Q: The target is the DUF3194 domain-containing protein from Candidatus Methanosuratincola.

Target sequence: MPPLLSRKEIEEICLAGENAAREYVLSALDRHLIRSLNVRVTSEQSPAGLDFNADVEIQVDPIVDMDLERLAEAAADHALEVIDEKVRAKRVA

Starting nanobody, numbered sequentially: QVQLQESGGGLVQAGGSLRLSCAASGNIGTNDEMGWYRQAPGKEREFVASITWSGTAHYADSVKGRFTISRDNAKNTVYLQMNSLKPEDTAVYYCAVFRFVLGRSFSLYSYWGQGTQVTVSS

The two are predicted to dock like this:
Amino acid sequence: MPPLLSRKEIEEICLAGENAAREYVLSALDRHLIRSLNVRVTSEQSPAGLDFNADVEIQVDPIVDMDLERLAEAAADHALEVIDEKVRAKRVA
Amino acid sequence: QVQLQESGGGLVQAGGSLRLSCAASGNIGTNDEMGWYRQAPGKEREFVASITWSGTAHYADSVKGRFTISRDNAKNTVYLQMNSLKPEDTAVYYCAVFRFVLGRSFSLYSYWGQGTQVTVSS
Repeated sequence: MPPLLSRKEIEEICLAGENAAREYVLSALDRHLIRSLNVRVTSEQSPAGLDFNADVEIQVDPIVDMDLERLAEAAADHALEVIDEKVRAKRVA
Repeated sequence: QVQLQESGGGLVQAGGSLRLSCAASGNIGTNDEMGWYRQAPGKEREFVASITWSGTAHYADSVKGRFTISRDNAKNTVYLQMNSLKPEDTAVYYCAVFRFVLGRSFSLYSYWGQGTQVTVSS
């Protein structure tokens, strides 16, 4: 059977996930306090299925006192939730 | 692992009706959607209908109003009632299950049946 989603559709979904994670972090931190924000969404399509992973890395000004690991995880989770919604929508188009 | 077996295909005159069935062997859960796709000779596979565990259905525009998808969760079976059939509906119809797994990553697994031939003569 041919793949359910095209490579272009997968790329669009990855970009949407990346943007969602960035916006999540920016809603929680002032931009001027962020030293670096790395967001990576990757995908793999095989006969067994279609998989997406999201990784978020945040470096901030030392004055920031918050659990950055938890924020990064929440941002990555949000990206995956957006990806889930997009995959479900594309599957029926 | 999910295995799917379609039945109910055949030859029918335009304007007629057929009911397709697809039984799934294995565990089907609340995050598993079931559906039907079709492929005519020389054409790409196209979406026909899908249904969620709770019963929410979606249809391709070309079949809306004529086809009805339903599922029996106790029997792990999905049905496609096809009414007002047209020669353009002639295709191999494939049953599918889509399993969505959201956790530390997101995964979509798809399982497909062997297909059943539907032929609509004028």

A: Every structure and outcome here is a prediction, with no binding measurement behind it.

Q: The binder's Phe98 touches target Leu4 and Arg91, and its Phe106 touches target Phe52, Ile83, Asp84 and Val87. What happens with glutamate in place of Phe98 and leucine in place of Phe106?

A: Predicted affinity decreases. Glu98 forms a salt bridge with target Arg91, but Leu106 no longer reaches target Val87, and binder Tyr37 loses its hydrogen bond to Arg91's backbone. These losses may outweigh the charge pairing.

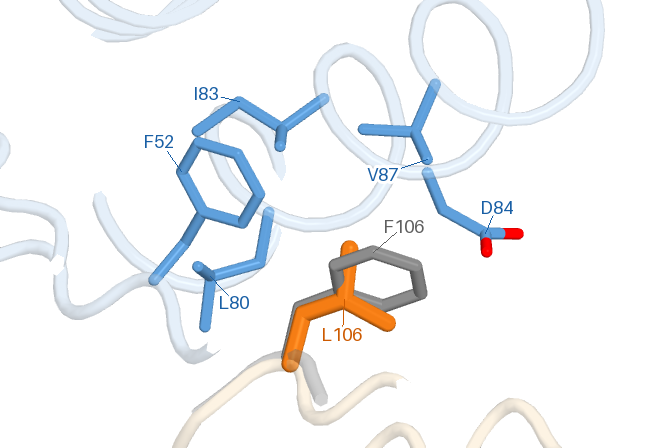
Leucine (orange) in place of Phe106 (gray), with target Phe52, Ile83, Asp84 and Val87 in blue. These views use one predicted model apiece and draw its polar contacts as dashes; only those that persist from model to model count as bonds in the text.

Q: What about asparagine in place of Leu102, a CDR3 residue resting on target Leu80 and Glu81?

A: This variant is expected to be a weaker binder. Asn102 hydrogen-bonds to target Asp84, apparently too little to replace the lost packing, and the framework loses contacts with the target's N-terminus.

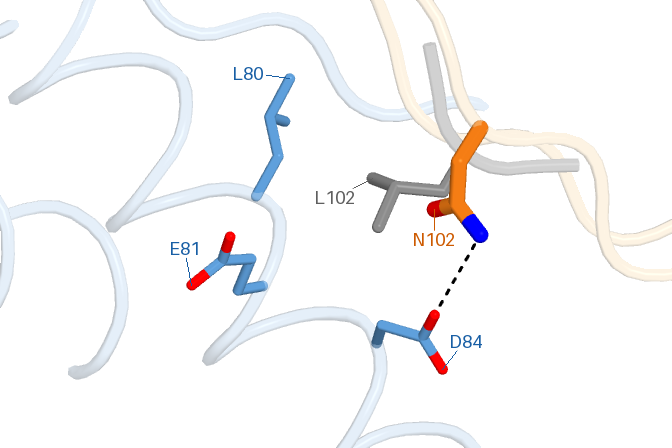
Asparagine in place of Leu102, near target Leu80, Glu81 and Asp84.

Q: Returning to those two CDR3 phenylalanines, what about isoleucine in place of Phe98 and tyrosine in place of Phe106?

A: Predicted affinity increases, and this becomes the working design. Both residues keep their predecessors' contacts, and Tyr106 adds a hydrogen bond to target Asp84. A hydroxyl added without sacrificing the ring plausibly helps, though either mutation could be responsible.

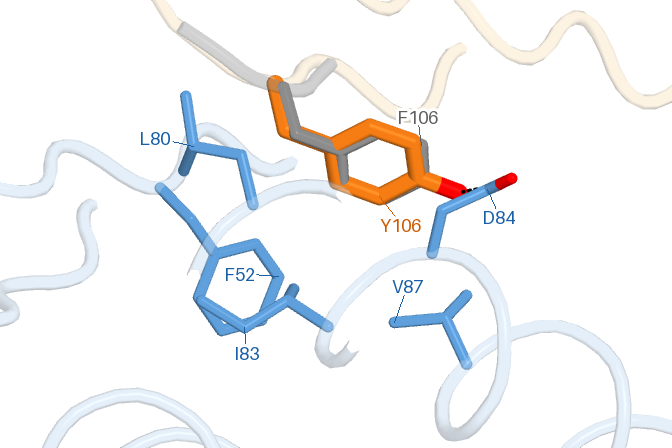
Tyrosine in place of Phe106, near target Phe52, Ile83, Asp84 and Val87.

Q: And glycine in place of Tyr106, which touches both the target's strand and its helix?

A: Predicted affinity decreases sharply. No reliable bound arrangement emerges, probably because glycine removes the ring's packing and loosens the loop.

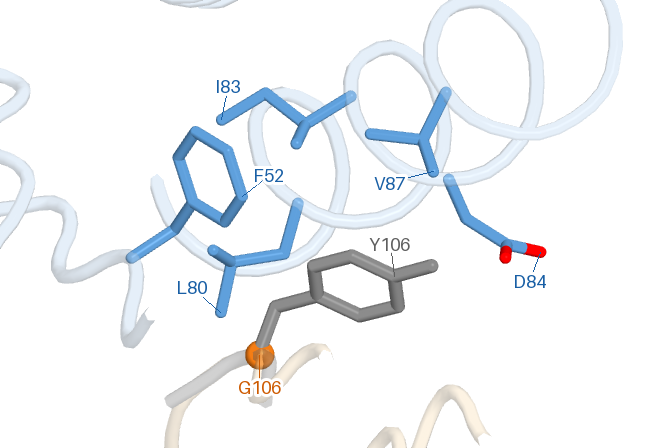
Glycine in place of Tyr106, with target Phe52, Ile83, Asp84 and Val87.

Q: In CDR3, Ser110 only grazes target Leu4. What does glutamate in place of Ser110 do?

A: It is expected to give a stronger binder and joins the working design. Glu110 lies against target Pro3 and Leu4 and hydrogen-bonds to Leu4's backbone, while binder Tyr37 and Arg45 gain bonds to the target's backbone. The longer polar side chain seems to secure the target's N-terminus.

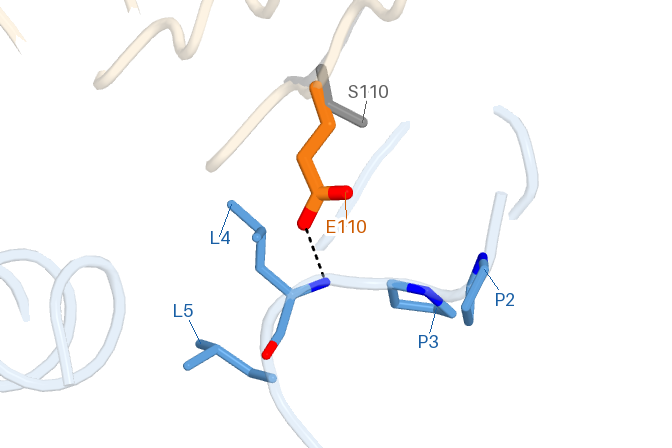
Glutamate in place of Ser110, beside target Pro3 and Leu4.

Q: How does tyrosine in place of Glu110 fare against that N-terminal stretch?

A: Predicted affinity decreases greatly. Tyr110 touches target Leu4 and Gly49 but gives up Pro3 and the backbone hydrogen bond, which bulk apparently cannot replace.

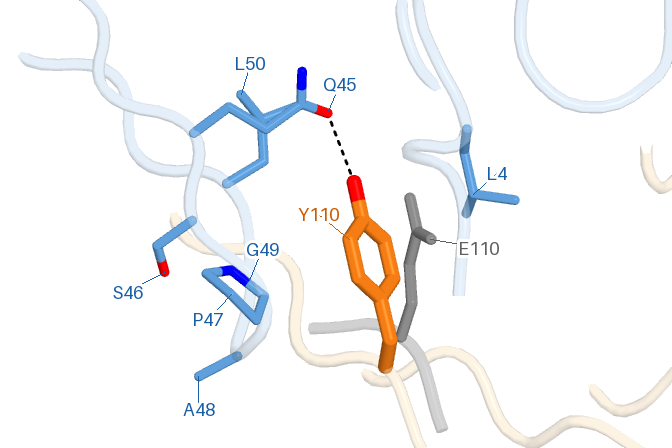
Tyrosine in place of Glu110, near target Leu4 and Gly49.

Q: What about serine in place of Thr30, a CDR1 residue with no lasting target contact?

A: Predicted affinity is essentially unchanged, so Thr30 stays. Serine likewise makes no steady contact, which probably explains it.

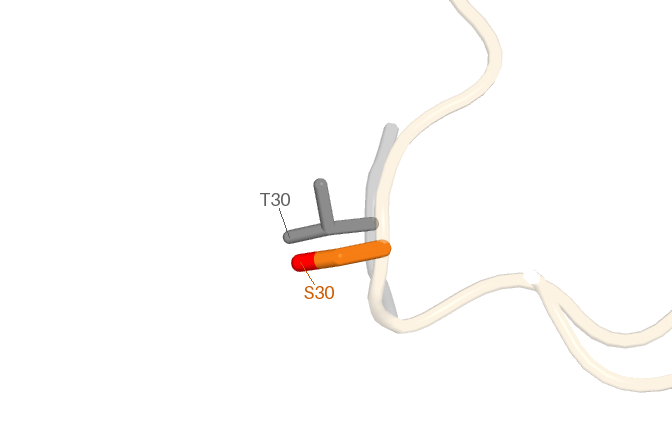
Serine in place of Thr30, with no target residue close enough to show.

Q: And aspartate in place of Ser105, which brushes target Phe52, Asn53 and Leu80 from CDR3?

A: Expected binding is about the same, and Ser105 remains. Asp105 contacts and hydrogen-bonds to target Asn53, perhaps only repaying the cost of shedding water.

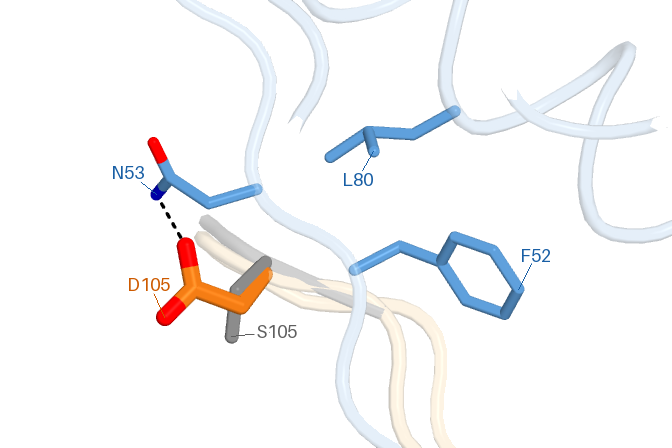
Aspartate in place of Ser105, near target Phe52, Asn53 and Leu80.

Q: In CDR3, Leu108 meets target Leu50 and Val87, and Tyr109 meets target Ala48 and Gly49. What about phenylalanine in place of Leu108 and threonine in place of Tyr109?

A: Predicted affinity holds level, and neither is kept. Phe108 additionally reaches target Leu5, while Thr109 trades packing for a hydrogen bond to target Ala48's backbone. Gains and losses may cancel.

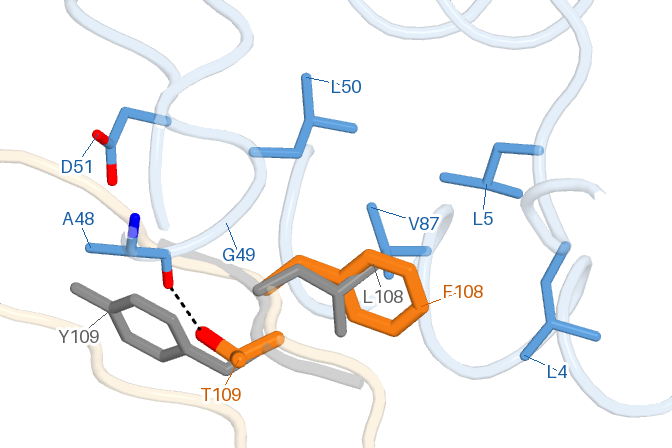
Phenylalanine in place of Leu108 and threonine in place of Tyr109, near target Leu5, Ala48, Leu50 and Val87.

Q: The binder's Ser50, in CDR2, skims target Arg91 and Val92, and its Leu102 rests on target Leu80. What follows from leucine in place of Ser50 and histidine in place of Leu102?

A: Predicted affinity increases, and both enter the working design. Binder Leu50 lies against target Arg91, and His102 both packs against and hydrogen-bonds to target Asp84, where asparagine offered only the bond. Added packing at either site could explain the gain.

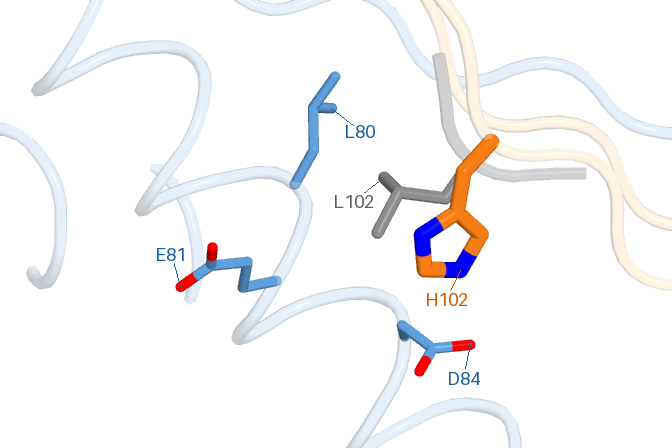
Histidine in place of Leu102, near target Leu80, Glu81 and Asp84.

Q: What about isoleucine in place of Glu110, the partner of target Pro3 and Leu4?

A: A much weaker binder is expected. Ile110 retains only the Leu4 packing. As with tyrosine, losing the backbone hydrogen bond and the Pro3 contact is the likely cause.

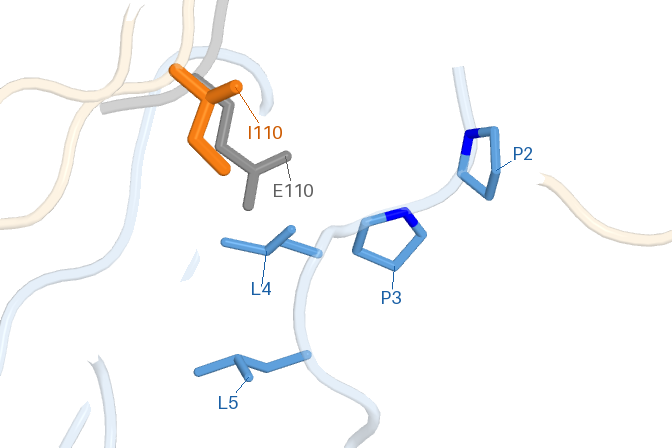
Isoleucine in place of Glu110, beside target Pro3 and Leu4.

Q: In CDR3, Arg104 and Ser105 touch the target only lightly, around its Leu80. What about tyrosine in place of Arg104 and glycine in place of Ser105?

A: Predicted affinity hardly moves, so the working design stands. Both new residues remain on the fringe, where they presumably contribute little.

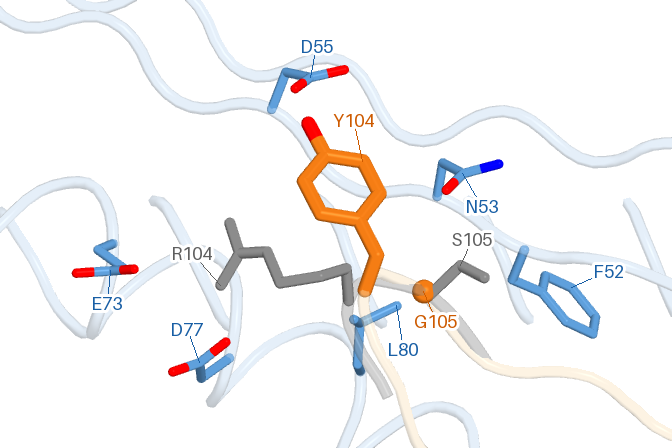
Tyrosine in place of Arg104 and glycine in place of Ser105, near target Phe52, Asn53 and Leu80.

Q: And tyrosine in place of the binder's Leu50, which contacts target Arg91, with threonine in place of the peripheral Arg104?

A: This variant is expected to bind about equally well and is set aside. Tyr50 hydrogen-bonds to target Arg91 and reaches Val92, while Thr104 stays marginal. Binder Ile98 and Trp112 lose contact with target Leu4, possibly offsetting the gains.

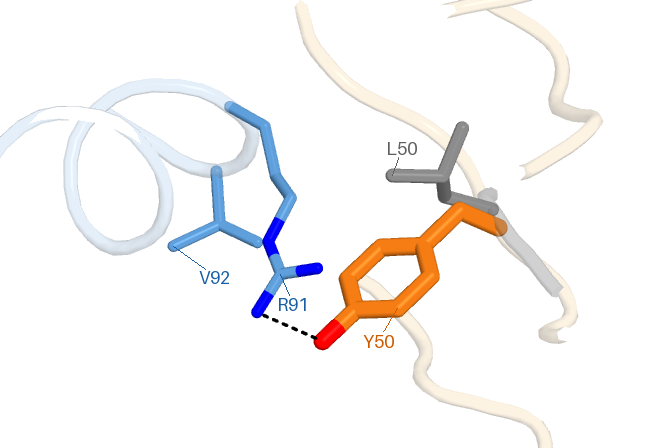
Tyrosine in place of binder Leu50, near target Arg91 and Val92.

Q: In CDR3, Gly103 grazes target Leu80, and Leu108 sits against target Leu50 and Val87. What about phenylalanine in place of Gly103 and tryptophan in place of Leu108?

A: Predicted affinity decreases steeply. Phe103 finds no steady partner, while Trp108 adds target Leu4 and Arg91, so the contacts do not explain the drop. The loop may need glycine's flexibility, or tryptophan may be too bulky.

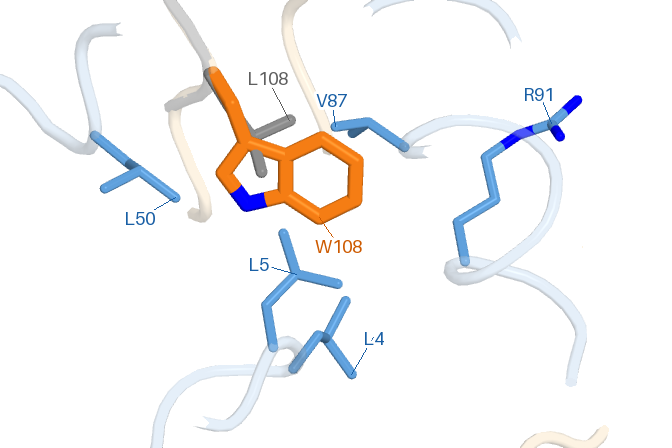
Tryptophan in place of Leu108, among target Leu4, Leu50, Val87 and Arg91.

Q: What happens in CDR2 with serine in place of Leu50, which leans on target Arg91, and phenylalanine in place of Trp53, which has no stable contact?

A: The result is expected to be a weaker binder. Ser50 scarcely reaches target Arg91, and binder Glu33 and His58 lose packing against target Arg91 and Val92, respectively. That suggests the leucine matters, though the mutation at 53 may contribute.

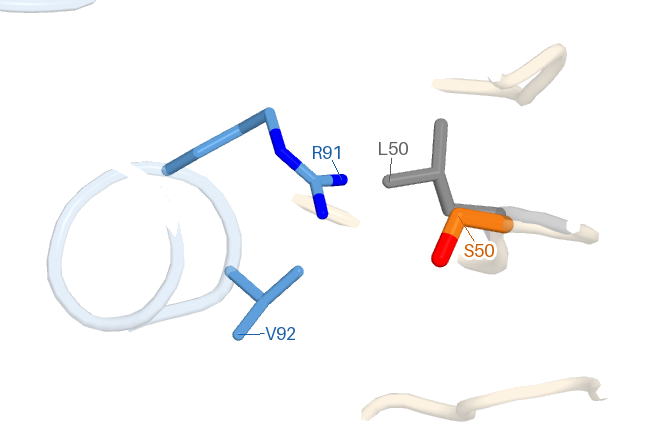
Serine in place of binder Leu50, near target Arg91 and Val92.

Q: Glu33 in CDR1 forms salt bridges with target Arg88 and Arg91, and Phe100 in CDR3 lies against both. What about methionine in place of Glu33 and asparagine in place of Phe100?

A: There is a large decrease in predicted affinity. Asn100 touches target Arg88 and hydrogen-bonds to Arg91, but neutral Met33 hardly meets either. The lost salt bridges are the likeliest cause, although the ring disappears too.

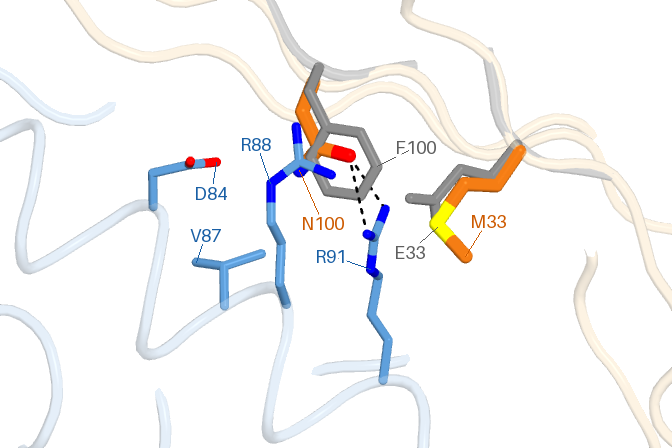
Methionine in place of Glu33 and asparagine in place of Phe100, near target Arg88 and Arg91.

Q: And isoleucine in place of Phe100, beside those arginines, with methionine in place of Leu108, beside target Leu50 and Val87?

A: Predicted affinity stays similar, and neither is adopted. Ile100 keeps target Arg88, while Met108 shifts its packing to target Leu5 and retains the backbone bond to target Leu50. Both sites seem to tolerate some hydrophobic alternatives.

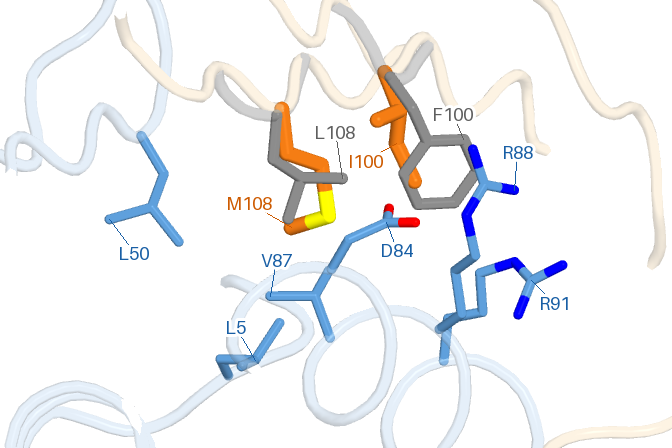
Isoleucine in place of Phe100 and methionine in place of Leu108, near target Leu5, Leu50 and Arg88.

Q: Which design comes out best?

A: The working design carrying Leu50, Ile98, His102, Tyr106 and Glu110, which is expected to be a far stronger binder than the starting nanobody.

Its sequence: QVQLQESGGGLVQAGGSLRLSCAASGNIGTNDEMGWYRQAPGKEREFVALITWSGTAHYADSVKGRFTISRDNAKNTVYLQMNSLKPEDTAVYYCAVIRFVHGRSYSLYEYWGQGTQVTVSS

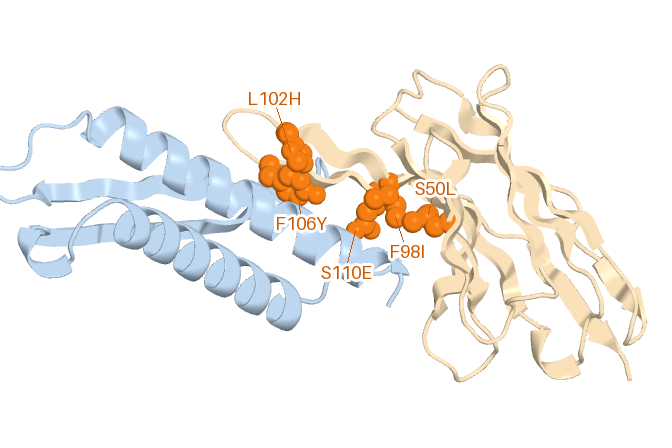
The final complex, with the target pale blue, the binder pale orange and the mutated side chains as orange spheres.

Q: What does this target want from a binder?

A: The predictions favor a CDR3 whose residues 106 and 108 pair backbone to backbone with target Phe52 and Leu50. They favor an aromatic ring at binder position 106, with tyrosine also bonding to target Asp84, glutamate at 110 for the target's N-terminus, and probably an acid at 33 facing target Arg88 and Arg91.

Hydrophobic side chains at binder positions 50, 98, 100 and 108 and histidine at 102 appear to support this core, while framework Tyr37, Arg45 and Trp112 hold the target's N-terminus.

The predictions argue against glycine at 106, asparagine at 102, and tyrosine or isoleucine at 110. Paired mutations also warn against glutamate at 98 with leucine at 106, and phenylalanine at 103 with tryptophan at 108. New hydrogen bonds seem most useful when packing comes with them.